# Substitutions in a minibinder against a maleylpyruvate isomerase domain protein

The target is mycothiol-dependent maleylpyruvate isomerase metal-binding domain-containing protein.

Target sequence: MTLDLTPAAQEMGRVALAITDDQLTGPTPCPGYDVGGLLAHVLGLAVAFRDAGRKKLGATTDTAPEPGAAELPPGWRDEVGPRLDALADAWRPPEAWEGMTQAGGVTLPGEVAGQVALNEIVIHGWDLARATGQAFSADEASAQASYEFCAATTDDERDGSLFGPVVPVPPDAPLLDRAIGMAGRNPHWTP

Starting binder: MKNKFLLDFFFILSAAKLKKITKKKGIPLIISKSLSEKQRREYKELFRKFGVPFVDAEELEKR

Modelled complex:
């Protein structure tokens, strides 16, 4: 299985670069993260999953993330595009999706790591957009992939675990909203 | 929500896929020895709960 991270990465970049300094301390739908903290998390995961896709294992892939541990560096806006572009490029070759790689200090199949990377971009792209008064315009393939990734967990495996309980969303709602509900977020969340 | 930090890292969401893929390939997940004892314990707890095959690299390193 392979997925194209480019459309979602480009949309994440658009959302990130439209965020103003005044918004950085605002709340997000992601517990434990304000806007600036979530941006720092996204910038860090872009580097970590780039290296995971390249099979270049080291400190970036060997570190588990902690909420609030990463700080948004000065000049971060200049890094958004290049980091997201490099991430998408790293997952374009089929070889990235094969064999084993590492993320978060765990050696795991490349096929799964790539799906995690795309889901992080889609869900956190939505988190950032919602927190800052923007829309996240996920392409259909990325929204479908995030929906399927989040839905792979049964309700009994979600007894207060990673995303929390599924938030019911009508079956005729936009695909992204359905993915967001599967991720335990309310699609109508507001600051 | 217990162990919320590592659970937020998405490994639970793909536990069914991880279990299937690791068993098909015959290759367990490997928890890095570079993680703290707390982080390694939390990963082990998670993977046991969901039946995902794993090894803790710290426990393998004897000599």
């Amino acid at each position: 299985m392979t997925l194209d991270l480019t459309p979602a990465a480009q949309e994440m970049g658009r959302v990130a670069l439209a965020i103003t300094d005044d918004q950085l301390t605002g709340p997000t739908p992601c517990p434990g993260y304000d806007v600036g903290g979530l941006l720092a998390h996204v910038l860090g995961l872009a580097v970590a999953f780039r290296d995971a896709g390249r099979k270049k294992l080291g400190a970036t892939t060997d570190t588990a993330p902690e909420p609030g541990a990463a700080e948004l560096p000065p000049g971060w806006r200049d890094e958004v595009g290049p980091r997201l572009d490099a991430l998408a490029d790293a997952w374009r070759p089929p070889e990235a999706w094969e064999g084993m790689t590492q993320a978060g200090g765990v050696t795991l199949p490349g096929e799964v790591a790539g799906q995690v990377a795309l889901n992080e971009i889609v869900i956190h792209g939505w988190d950032l957009a919602r927190a800052t008064g923007q829309a996240f315009s996920a392409d259909e393939a990325s929204a479908q992939a995030s929906y399927e990734f989040c839905a792979a967990t049964t309700d009994d495996e979600r007894d207060g675990s990673l995303f929390g309980p599924v938030v019911p969303v009508p079956p005729d709602a936009p695909l992204l909203d359905r993915a967001i509900g599967m991720a335990g977020r309310n699609p109508h969340w507001t600051p | 929500m217990k162990n919320k930090f590592l659970l937020d890292f998405f490994f639970i969401l793909s536990a069914a896929k991880l279990k299937k893929i690791t068993k098909k390939k015959g290759i367990p997940l490997i928890i890095s020895k570079s993680l703290s004892e707390k982080q390694r314990r939390e990963y082990k707890e998670l993977f046991r709960k969901f039946g995902v095959p794993f090894v803790d690299a710290e426990e393998l390193e004897k000599r």

All structures and binding outcomes here are computational predictions, and none has been measured.

## Variant 1: I12->Q, S32->H, S34->R, Y43->W

In the starting binder, our first baseline, I12 touches target L162, both serines hydrogen-bond to target D62, and Y43 meets target G104 and V106. The calculation strongly disfavors this variant.

Binder R34 forms a salt bridge with D62, but the pose shifts and Q12 lands against target V116, E120 and F163. Burying a polar amide there may be costly, though no substitution is isolated.

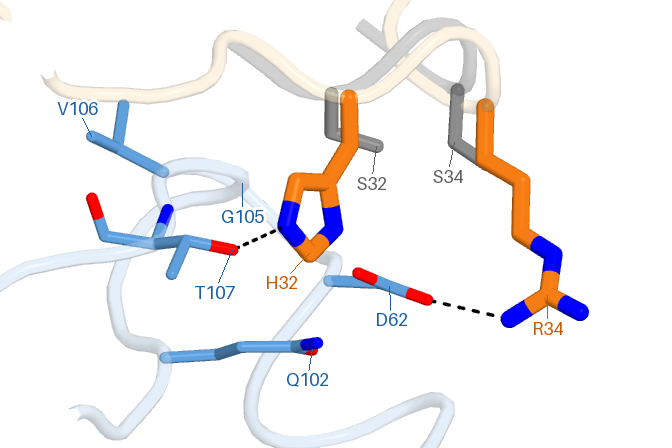
S32->H and S34->R, with old side chains gray, new ones orange, and target residues including D62 and T107 blue. Dashes in these pictures mark polar contacts in a single prediction; only those that persist from model to model count as bonds in the text.

## Variant 2: F5->I, L6->M, F10->V, L35->I

Binder F5 lies along target A64 to P67, L6 grazes A64, F10 contacts V116, E120 and F163, and L35 meets G105. The variant is predicted to bind far worse.

The binder moves, I5 ends up at target G160 and S161, and V10 retains only E120. Reduced hydrophobic coverage is a plausible cause.

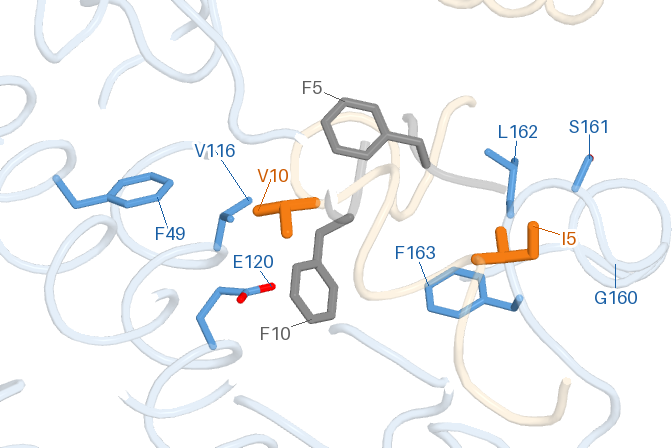
F10->V and F5->I, with target V116, E120, S161 and F163.

## Variant 3: F9->Y, I21->R, I30->R, L35->H

Binder F9 touches target P65 and G104, while I21, I30 and L35 meet target P109, T107 and G105, respectively. The predicted effect is strongly negative.

No reliable pose emerges, so contacts cannot explain the loss.

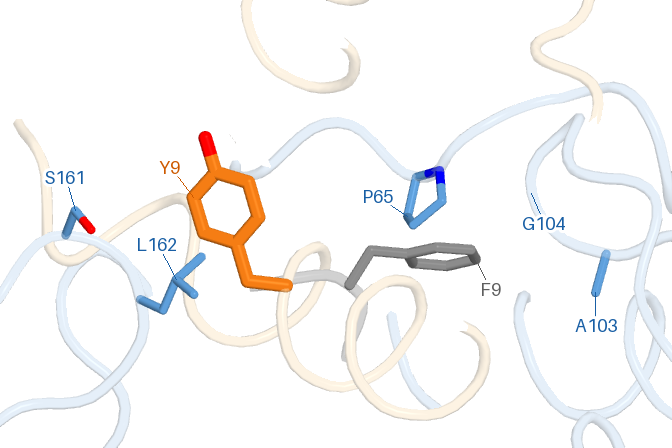
F9->Y, with target P65 and G104.

## Variant 4: L29->A, I30->L, F47->L, F50->S

Binder L29 and F47 cover target V106, I30 pairs with target T107, and F50 rests against target E157. This combination is far inferior by the score.

The backbone pairing survives and S50 hydrogen-bonds to E157, but A29 hardly reaches V106 and L47 loses it. This nonpolar patch probably needs bulkier partners.

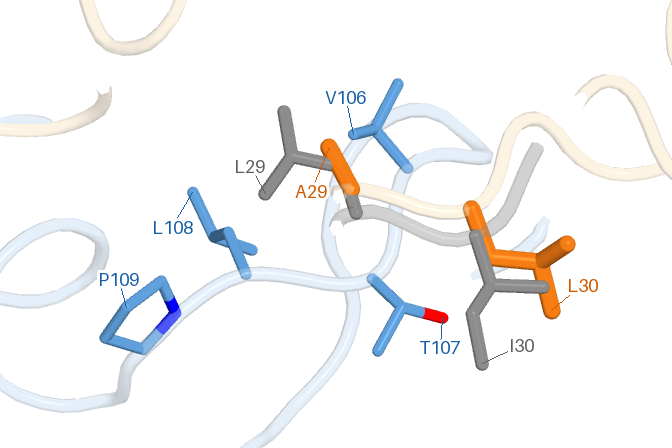
I30->L and L29->A beside target V106 to P109.

## Variant 5: F10->L, K17->L, P28->A, S32->R

Binder F10 contacts target V116, E120 and F163, and P28 brushes M100. Binder K17 and S32 hydrogen-bond to target Q115 and D62. The predicted effect is about neutral, and the baseline stays.

L10 largely disengages, while L17 finds target F149 and R32 forms a salt bridge with D62. Gains and losses may cancel.

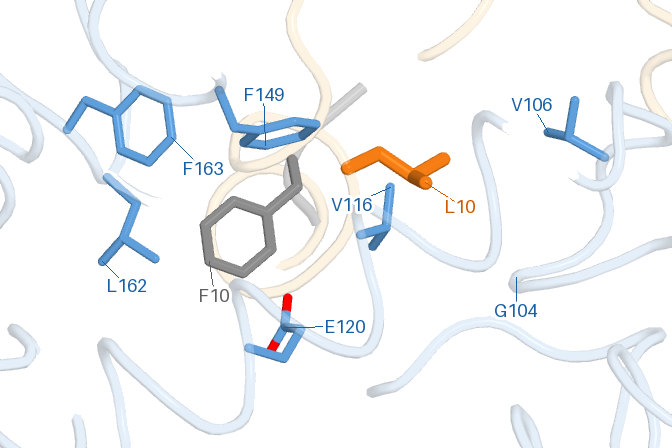
F10->L, with target G104, V116, E120 and F163.

## Variant 6: F5->M, F10->V, F11->E, L35->M

Binder F11 sits on target A103, V106 and L108, while F5, F10 and L35 lie around target P65, V116 and G105. The variant underperforms badly in silico.

In a shifted pose, E11 moves to target S161 and L162, M5 reaches Y33, and V10 disengages. A carboxylate probably suits F11's greasy site poorly.

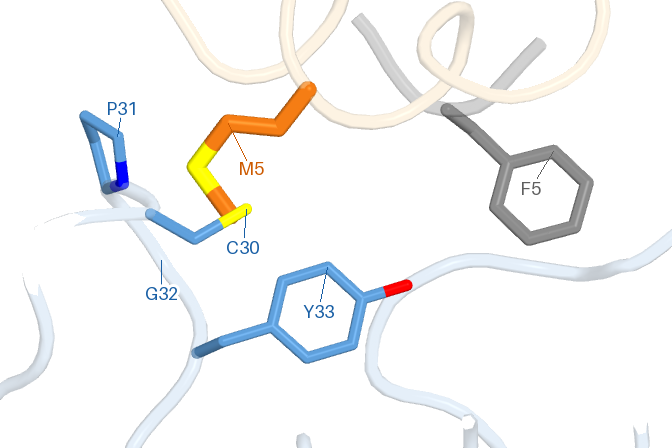
F5->M near target P31 to Y33, with the old binder overlaid on the new pose.

## Variant 7: F10->W, F11->L, I30->A, F50->L

The binder's three phenylalanines have contacts including target V116, L108 and E157, respectively, and I30 lies against target T107. The calculation disfavors these substitutions.

W10 now meets target V106, while L11 and L50 touch F163. A30 keeps only its backbone bond. Side-chain shape seems to matter as well as hydrophobicity.

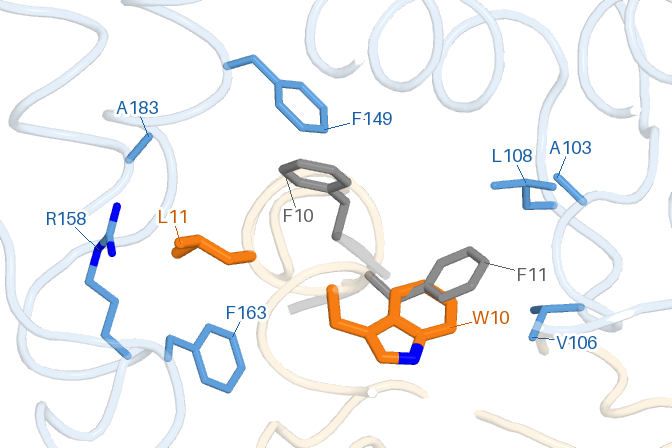
F10->W and F11->L, with target V106, L108 and F163.

## Variant 8: L7->Y, D8->N, F11->R, F47->V

Binder L7 touches target L162, D8 has no steady partner, and F11 and F47 share target V106. Predicted binding is much worse.

The pose changes, Y7 skims target A64 and P65, and neither R11 nor V47 holds a contact. Removing two rings from one hydrophobic patch likely contributes.

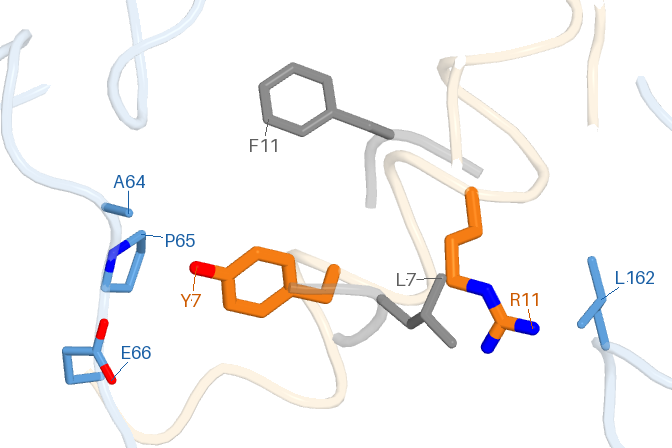
F11->R and L7->Y with target A64, P65 and L162, the old binder superimposed on the new pose.

## Variant 9: F5->V, S14->M, I30->Y, S34->K

Binder F5 lines target A64 to P67, while S14, I30 and S34 meet target F149, T107 and D62. The result is roughly level by the score and is not kept.

Y30 preserves the strand pairing. As the pose shifts, M14 takes over target V106 and L108 from binder F11, perhaps compensating for that loss.

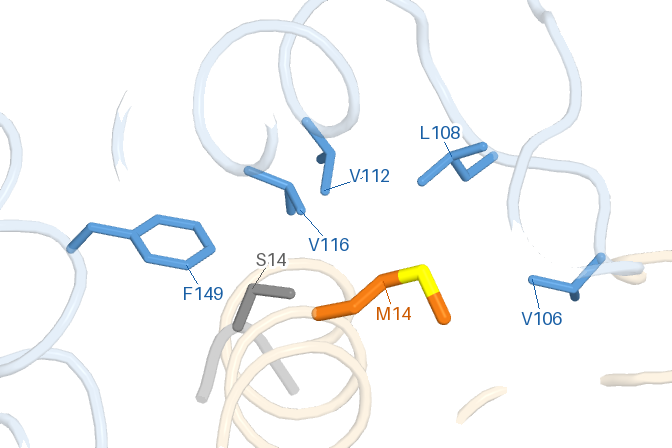
S14->M, with target V106, L108, V116 and F149.

## Variant 10: I21->V

I21, in the binder's first helix, touches target P109. Valine outperforms it in silico, giving a new baseline.

V21 contacts target P109, E111 and V112. Binder T22 and K25 also reach P109, and K17 gains target F149. Removing one carbon apparently lets the helix settle closer, and here the credit belongs to a single substitution.

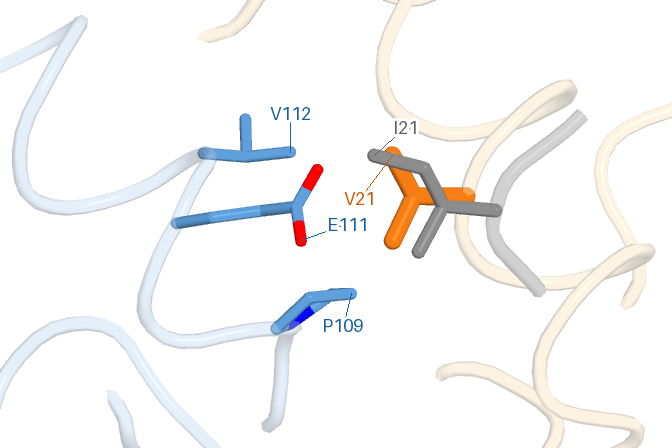
I21->V beside target P109, E111 and V112.

## Variant 11: K4->L, F10->W, V21->R, Q39->F

In this baseline, binder K4 and F10 lack steady contacts, V21 nestles by target P109, and Q39 hydrogen-bonds to target E66. The predicted effect is negative.

W10 reaches target F163 and R185 in a shifted pose, but binder R21, T22 and K25 all leave P109. Arginine is probably too large for that snug site.

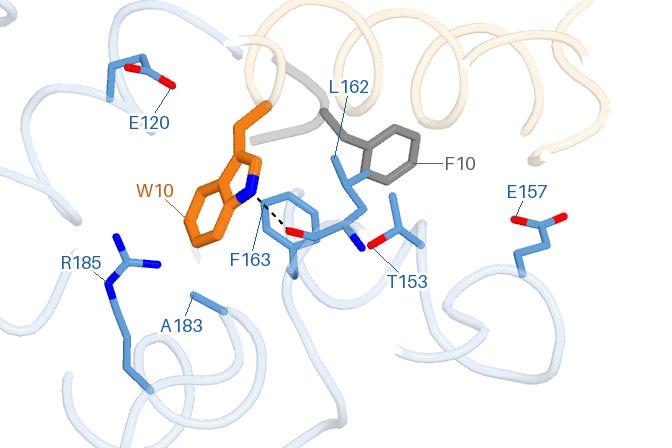
F10->W, with target F163 and R185.

## Variant 12: F10->M, I30->S, S34->E, Y43->T

Binder F10 is unengaged, I30 pairs with target T107, S34 bonds to D62, and Y43 covers V106 while bonding to the G104 backbone. This variant is inferior by the score.

S30 keeps the pairing, but T43 loses the G104 bond and most V106 contact. That loss, or placing acidic E34 against target D62, could be responsible.

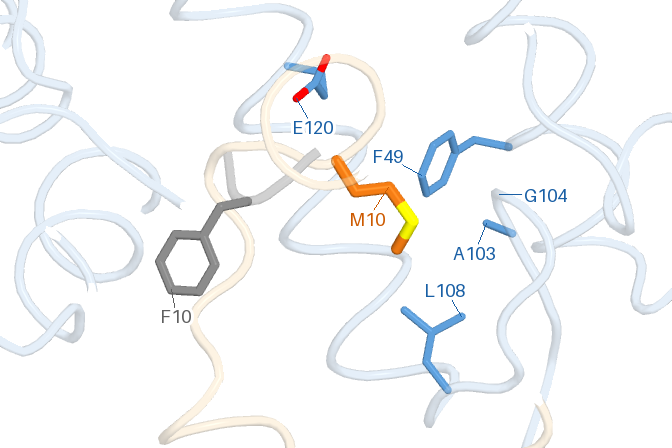
F10->M with target F49 and E120, the old binder overlaid on the new pose.

## Variant 13: F9->E, S14->A, S34->K, L60->E

Binder F9 and L60 have no stable partners, S14 touches target F149, and S34 bonds to target D62. The calculation favors this set, and all four enter the baseline.

E9 forms a salt bridge with target R185, A14 and K34 remain against F149 and D62, and E60 stays unengaged. A pose shift brings binder D8 to target H41 and binder F10 to target I123. The new charge pair may help anchor this arrangement.

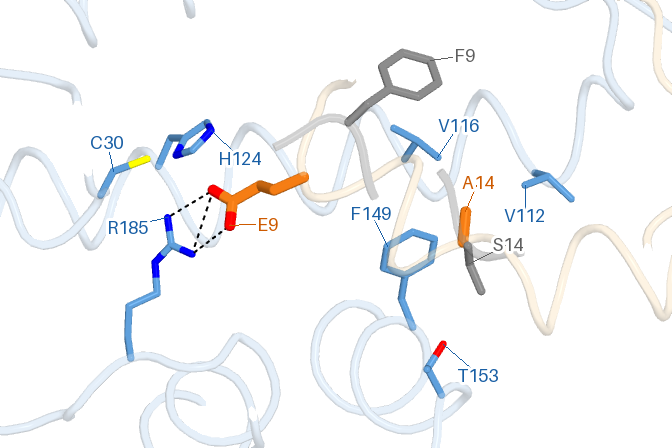
F9->E and S14->A, with target R185 and F149.

## Variant 14: L6->A, L13->M, T22->L, K49->R

Binder L6 grazes target P67, L13 meets T153 and F163, T22 touches P109, and K49 pairs with D159. The variant is predicted to bind better and becomes the baseline.

M13 reaches among target F149, C150, F163 and A183, and L22 adds target M100. A6 touches target E66, and R49 keeps the salt bridge. Fuller hydrophobic packing is the likely gain, though individual contributions are unresolved.

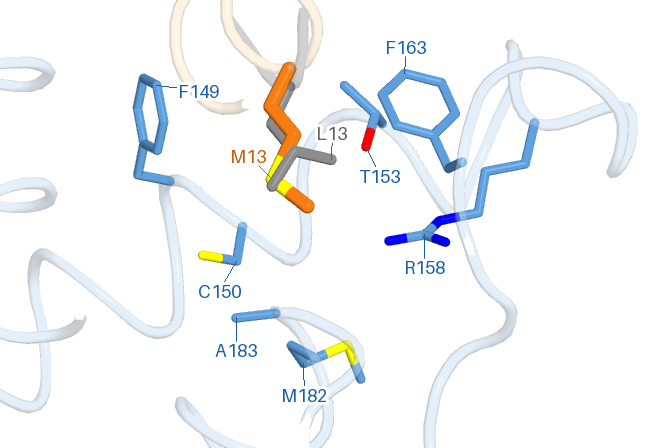
L13->M among target F149, C150, F163 and A183.

## Variant 15: D8->L, A14->P, L22->F, F47->L

Binder D8 hydrogen-bonds to target H41, A14 touches F149, L22 spans M100 and P109, and F47 covers V106. In silico, this set underperforms by a wide margin.

F22 adds target L108, but the pose shifts and L8 and L47 lose their partners. Proline may also distort the first helix, since it cannot donate a backbone hydrogen bond.

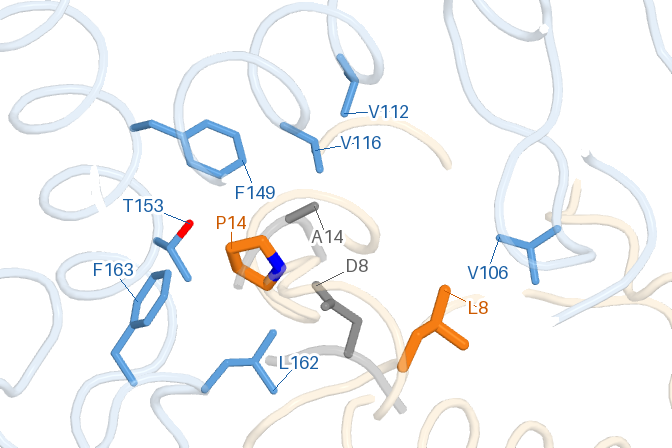
A14->P and D8->L, with target F149 and T153.

## Variant 16: L18->V, I27->W, L29->N, S32->Q

Binder L18 contacts target L108 and V112, I27 meets M100, L29 covers V106, and S32 bonds to D62 and G105. The result is heavily disfavored by the calculation.

V18 loses L108 and N29 loses V106, while W27 and Q32 stay beside their partners. Thinner nonpolar packing is again a likely cause.

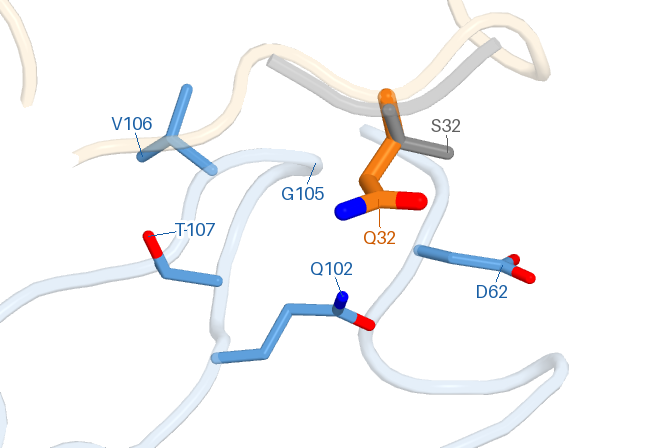
S32->Q beside target D62, Q102 and G105.

## What this target wants from a binder

The best design is variant 14, predicted to bind far better than the start. It carries L6->A, F9->E, L13->M, S14->A, I21->V, T22->L, S34->K, K49->R and L60->E.

Final binder: MKNKFALDEFFIMAAAKLKKVLKKKGIPLIISKKLSEKQRREYKELFRRFGVPFVDAEEEEKR

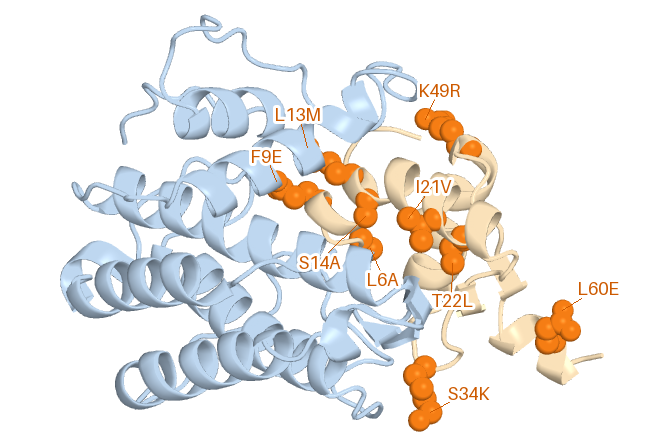
The final complex, with the target pale blue, the binder pale orange and substituted side chains as orange spheres.

The predictions favor hydrophobic cover over target V106, L108 and V112, supplied by binder F11, L18, L29, Y43 and F47. They prefer compact valine at binder position 21. With less certainty about each one's share, they also favor flexible methionine at 13 and leucine at 22.

Binder positions 30 and 32 hold target T107 and G105 through backbone bonds that survive several side-chain changes. The favored design also has an acid at 9 facing target R185 and a base at 49 facing target D159.

The disfavored combinations suggest avoiding charge at binder position 11, arginine at 21, proline at 14, and smaller or more polar replacements at 18, 29, 43 and 47.